Design review of a minibinder against an Entamoeba LIM domain protein

A phenylalanine in a loop, just after an aspartate, a glutamate and a glutamine, was the most distinctive residue of this site. The site also included a strand of mixed hydrophobic and acidic residues. The target was a putative four and a half LIM domains protein from Entamoeba, and the sequence may cover only part of it.

Target sequence: MSLECSGCHKLFKELNSGLKGTSWCDECFNYKQCAKCGNPITRNMVIVKTFEGKDYHAECFKCVACKTRIKKEPIVYDGKFYCQECGEPCGGCGKPIGMSFLEVFGKKWHEGCVKCVKCNRQIGDEQFYEEDGKPICAVCVDYDN

Starting minibinder: GPPSYATLRVISPKGYTLTFPFDPRRRVYRVIIERRDGSEDVLEIRDRREFRRVEAMLRRLAQ

All structures and binding outcomes here were computational estimates, and none was measured.

The binder had 63 residues, so every higher number below belongs to the target. Its first strand paired with the target through backbone hydrogen bonds, T7 to E103, R9 to F101 and I11 to M99. The preceding loop, P3 to A6, lay against that phenylalanine, F128, and its neighbours. From the binder's helix, R48 and R52 formed salt bridges with D125, and R59 with E111. Each variant was made from and compared with the reference, the best design up to that point.

The first replacement was L to I at position 8, in the strand, where leucine rested against the target's L102 and E111. There was reason to expect much weaker binding. The variant could not be placed reliably on the target. Since the two side chains are equal in size, branching next to the backbone may have spoiled the fit.

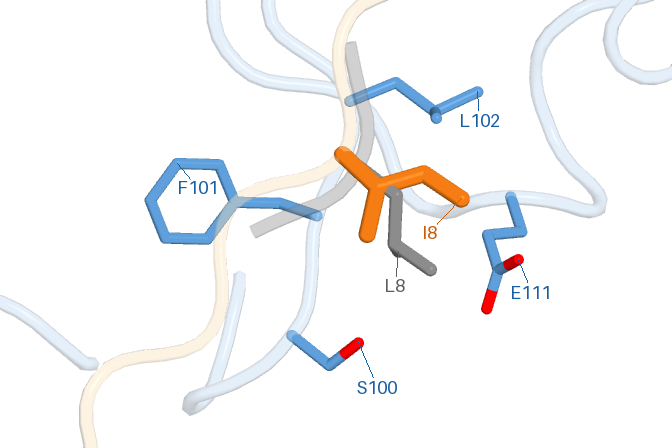
L to I at position 8, with the old side chain in gray, the new one in orange, and target S100, F101, L102 and E111 in blue. Each close-up shows one of several predicted models, with close polar atoms joined by dashes; some don't hold up in repeat predictions, and the text doesn't count them.

P to Q at position 3 changed a loop proline that touched the target's Q127 and Y129. This variant was predicted to bind less tightly than the reference. Glutamine hydrogen bonded to both residues and still lay against Y129, so the contacts did not explain the loss. Proline's rigidity may have helped hold the loop in shape.

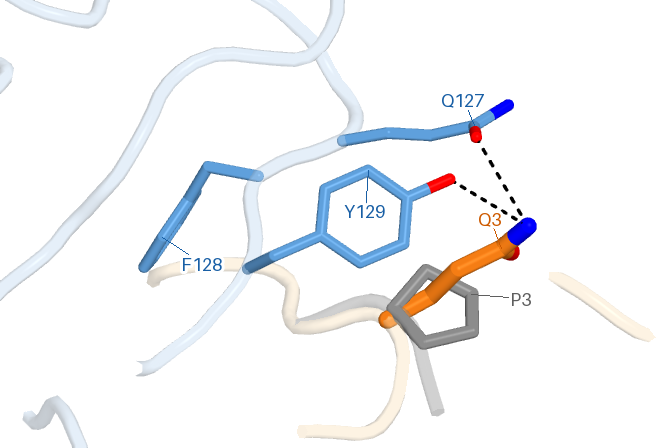
P to Q at position 3, with target Q127, F128 and Y129.

T to I at position 7 altered the strand residue whose backbone bonded to the target's E103. The modelled interface became much weaker, and no dependable binding arrangement emerged. Isoleucine could in principle make the same backbone bond, so a purely hydrophobic side chain may have been a poor neighbour for the glutamate.

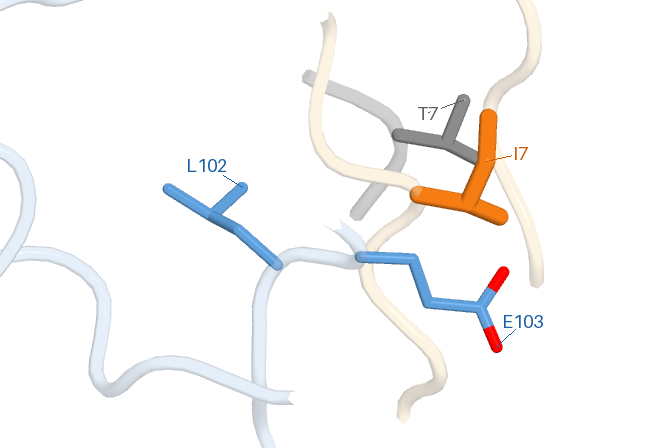
T to I at position 7, laid onto the earlier design's pose, with target L102 and E103.

Y to I at position 5 replaced a loop tyrosine that lay against the target's Q127 and hydrogen bonded to it. Predicted binding was much weaker, and the binder's position was uncertain. Isoleucine has neither a flat ring nor a polar group, and either might have mattered beside this glutamine.

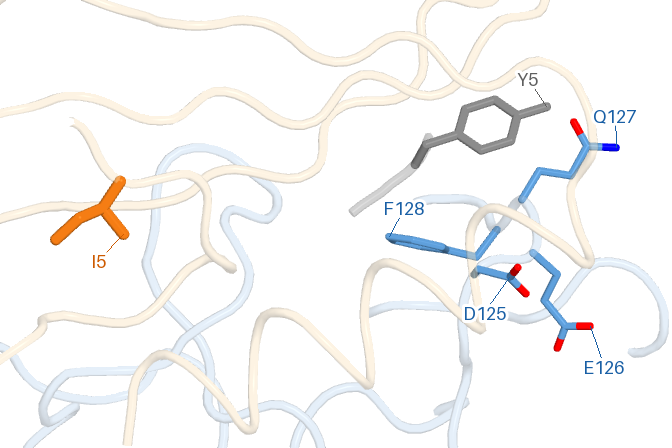
Y to I at position 5, laid onto the earlier design's pose, with target D125, E126, Q127 and F128.

One variant combined P to D at position 3 with R to E at position 9. Proline had touched the target's Q127 and Y129, while arginine had lain across F101 and formed a salt bridge with E103. The calculations gave reason to expect a large loss of binding and yielded no trustworthy complex. Repulsion between the new glutamate and E103 was plausible, but could not be separated from the change at position 3.

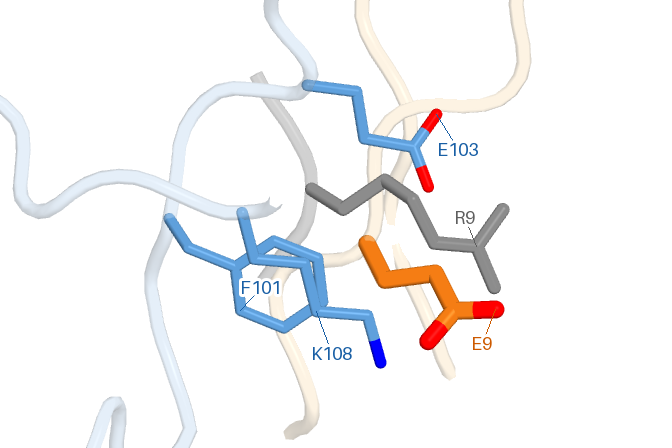
R to E at position 9, laid onto the earlier design's pose, with target F101, E103 and K108.

S to D at position 4 came with R to L at position 59. Serine had touched the target's F128 and bonded to its backbone, and arginine had engaged S100 and E111. The variant was expected to bind far less tightly than the reference, and its placement was unresolved. Both replacements made the binder more negative against an acidic surface, so either could have contributed.

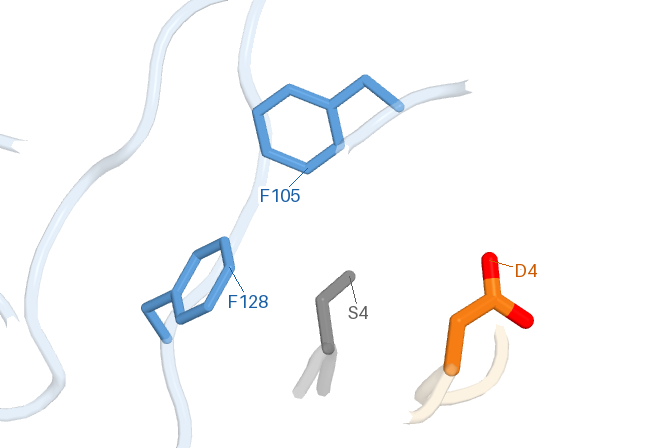
S to D at position 4, laid onto the earlier design's pose, with target F105 and F128.

L to E at position 8 and R to N at position 9 changed adjacent strand residues. Leucine had met the target's L102 and E111, and arginine F101 and E103. The computed interface became much weaker, with no reliable geometry to inspect. The pair probably gave up both hydrophobic contact and charge attraction.

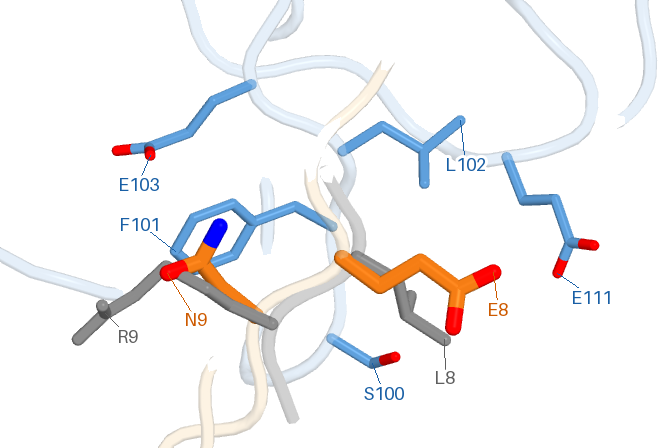
L to E at position 8 and R to N at position 9, with target F101, L102, E103 and E111.

A to E at position 6 replaced a loop alanine that sat against the target's L102 and F128. Binding was predicted to be much weaker, and the binder found no clear position. A longer, charged side chain probably fitted poorly against those hydrophobic residues.

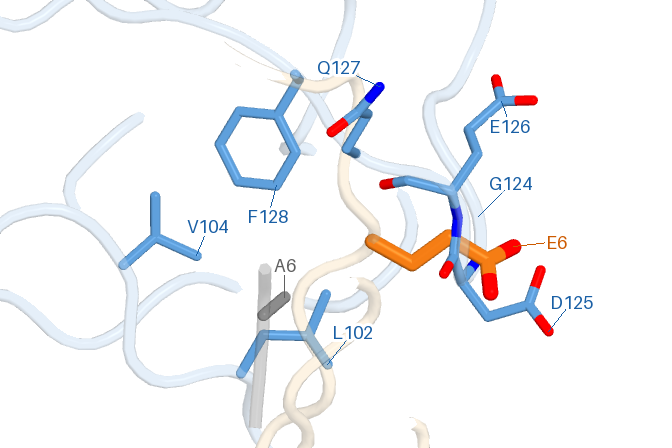
A to E at position 6, laid onto the earlier design's pose, with target L102, V104, D125 and F128.

Y to N at position 5 returned to the tyrosine beside the target's Q127. There was reason to expect much weaker binding. Asparagine only grazed E103, Q127 and F128. Together with the isoleucine result, this suggested that the position needed the reach and broad face of tyrosine, and that polarity alone was insufficient.

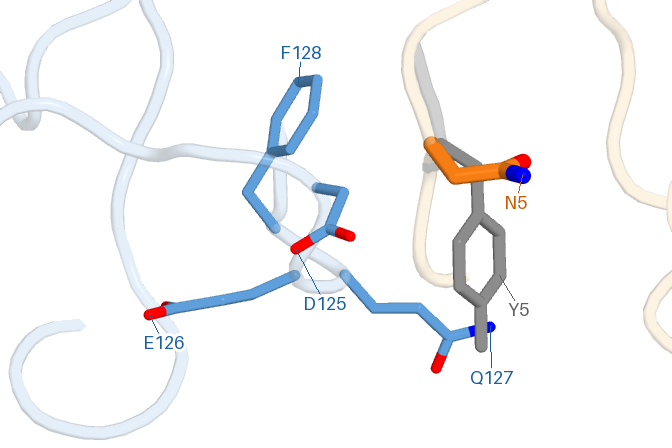
Y to N at position 5, with target D125, E126, Q127 and F128.

S to N at position 4 was paired with L to E at position 61. Serine had contacted the target's F128, whereas the helix leucine had no lasting target contact. The variant was predicted to bind about as well as the reference and was not kept. Asparagine retained the backbone bond to F128, added a side-chain bond to that backbone and reached F105, while E61 stayed out of the interface. The added contacts brought no evident net gain.

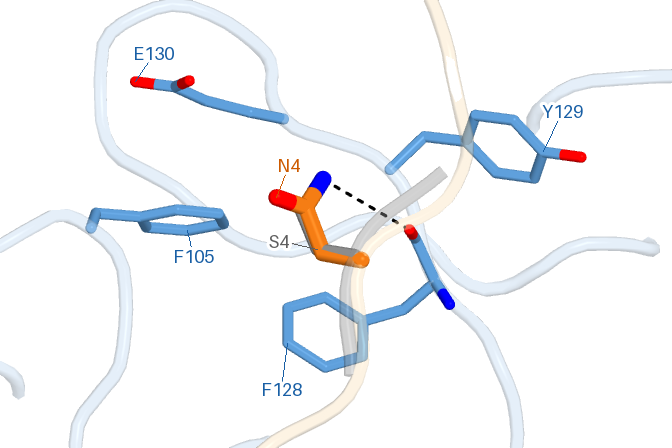
S to N at position 4, with target F105, F128, Y129 and E130.

S to Y at position 4 changed the same serine beside F128, this time alone. The modelled interface became stronger, and this variant became the reference. Tyrosine preserved the backbone bond and spread over the target's F105, F128, Y129 and E130. Its ring probably covered this largely aromatic patch more fully than serine or asparagine could.

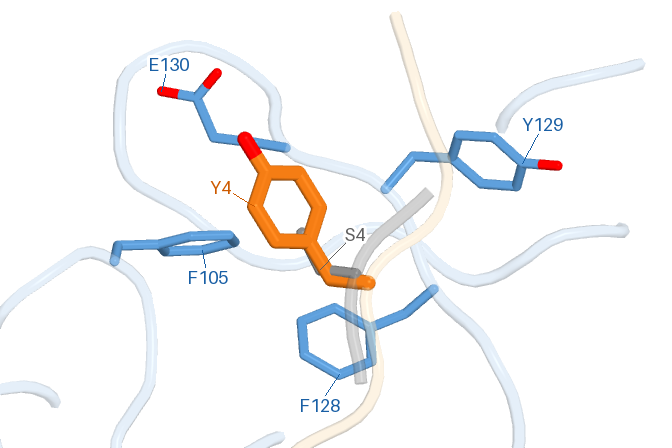
S to Y at position 4, with target F105, F128, Y129 and E130.

With Y4 carried forward, Y to W at position 5 was combined with L to M at position 8. In the reference, Y5 touched the target's E126 and Q127, and L8 touched L102 and E111. Predicted binding was weaker. Both new residues kept those partners and methionine also reached S100 and F101, but the binder's I11 no longer rested on M99. The replacements may have shifted the strand, although neither could be singled out.

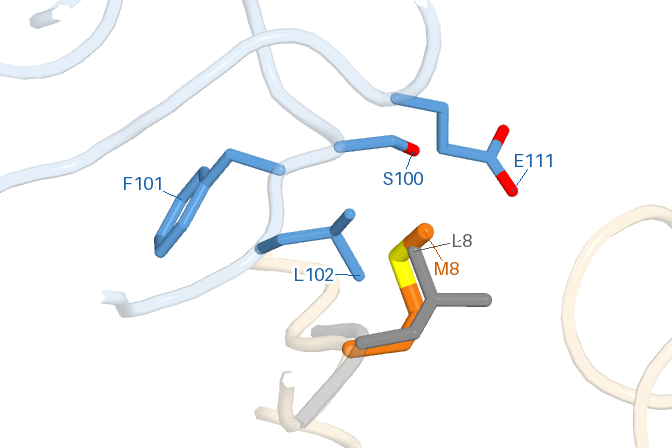
L to M at position 8, with target S100, F101, L102 and E111.

L to E at position 8, now on its own, replaced the leucine against the target's L102 and E111. A large drop in binding was to be expected, and no credible complex was obtained. Glutamate probably lost hydrophobic contact and was repelled by E111. Given the isoleucine result, both shape and chemistry appeared to matter here.

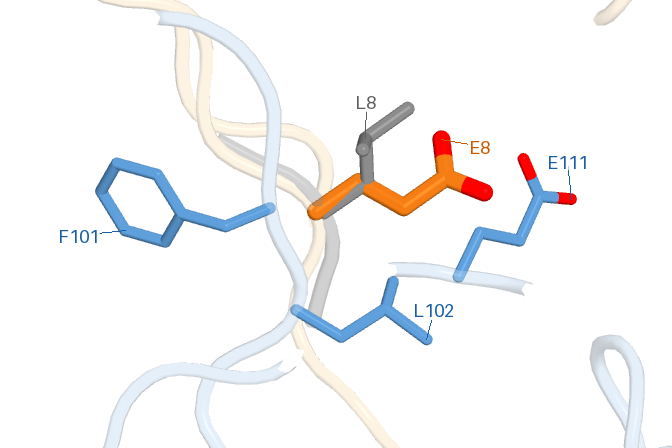
L to E at position 8, with target F101, L102 and E111.

A to I at position 6 enlarged the residue touching the target's L102 and F128. The variant was computed to bind far less tightly than the reference. Isoleucine kept both contacts and added G124 and D125, so lost contacts were not the explanation. As with glutamate, the extra bulk may have crowded a space suited to a methyl group.

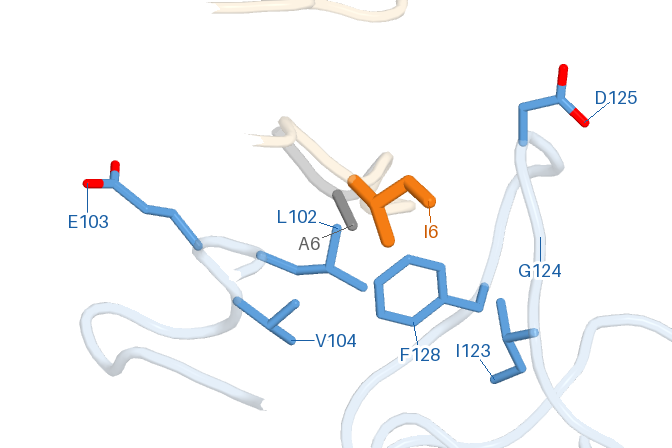
A to I at position 6, with target L102, G124, D125 and F128.

I to R at position 11 came with E to R at position 55. Isoleucine had lain against the target's M99 and F101, and the helix glutamate had sat near the similarly charged E111. The predicted interface became stronger, and both replacements joined Y4 in the new reference. R11 kept its contact and backbone bond with M99, formed a salt bridge with E85 and hydrogen bonded to the backbone of G98. R55 formed a salt bridge with D125, which gained contact with the binder's F22 but lost its bridge to R48. Better charge matching was the likely reason, though the share of each replacement was unknown.

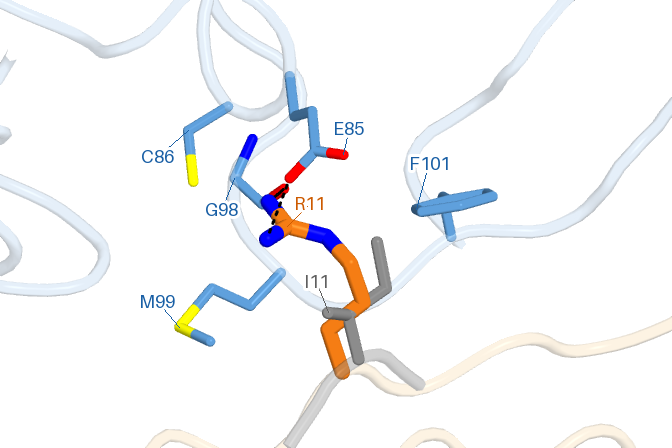
I to R at position 11, with target E85, G98, M99 and F101.

F to Y at position 22 added a hydroxyl to the loop residue now touching the target's D125. Computed binding was about the same, and the reference stood. Tyrosine made no persistent target contact, and the binder's Y5 and R52 lost their packing against E126 and D125 respectively. Those contacts apparently contributed little.

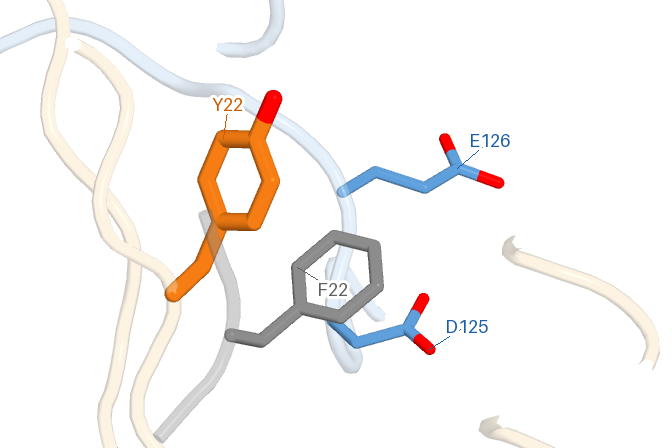
F to Y at position 22, with target D125 and E126.

T to R at position 7 was combined with F to N at position 22. Threonine had made a backbone bond to the target's E103, and phenylalanine had touched D125. There was reason to expect weaker binding. R7 kept the backbone bond and added a salt bridge with E103, but N22 made no stable contact and R52 no longer leaned on D125. Similar losses had been tolerated with tyrosine at position 22, so the contacts did not settle the cause.

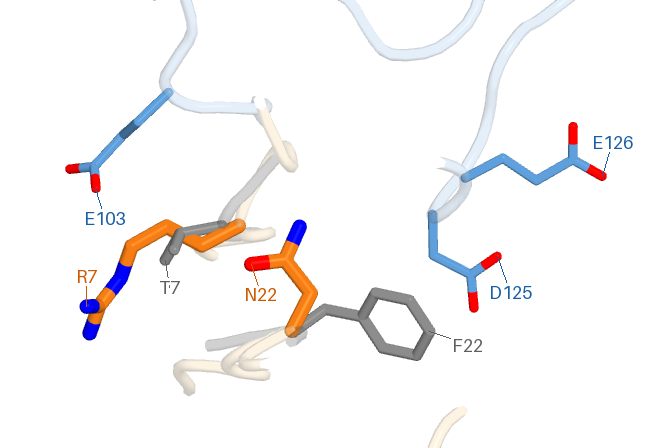
T to R at position 7 and F to N at position 22, with target E103, D125 and E126.

A to R at position 6 was paired with V to W at position 10. The loop alanine had sat against the target's L102 and F128, while the strand valine had only brushed M99 and S100. The variant was predicted to bind far less tightly than the reference, and where it sat on the target remained uncertain. Crowding by arginine would fit the results for glutamate and isoleucine at position 6, but the bulky tryptophan could also have disturbed the strand pairing.

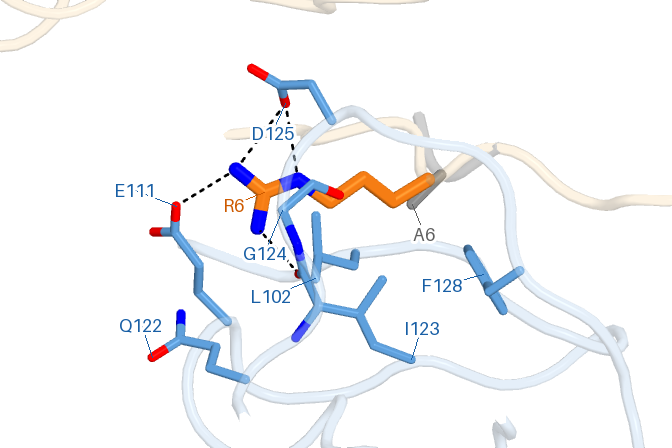
A to R at position 6, with target L102, E111, G124, D125 and F128.

The best design overall carried S to Y at position 4, I to R at position 11 and E to R at position 55. Its interface was modelled with confidence, and it was predicted to bind far better than the starting design.

Final sequence: GPPYYATLRVRSPKGYTLTFPFDPRRRVYRVIIERRDGSEDVLEIRDRREFRRVRAMLRRLAQ

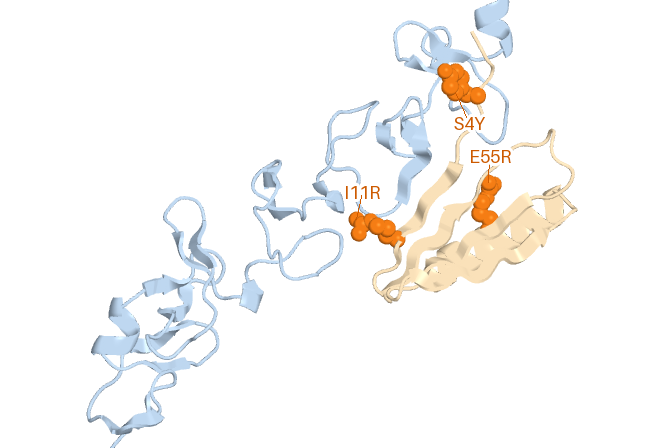
The whole final complex, with the target in pale blue, the binder in pale orange and the side chains changed from the start as orange spheres.

The predictions favored a binder that paired its strand with the target's M99, F101 and E103 and laid its loop against F128. In that loop they favored proline at position 3, tyrosine at 4 over the aromatic patch, tyrosine at 5 beside Q127 and a small alanine at 6. In the strand they favored threonine at 7 and leucine at 8, the latter against L102. Around this core, the best design met the target's acids with arginines: 9 with E103, 11 with E85, 52 and 55 with D125, and 59 with E111, although none was tested alone. The predictions argued against bulk at position 6, smaller side chains at 5, isoleucine at 7 or 8, and new negative charge facing this acidic site.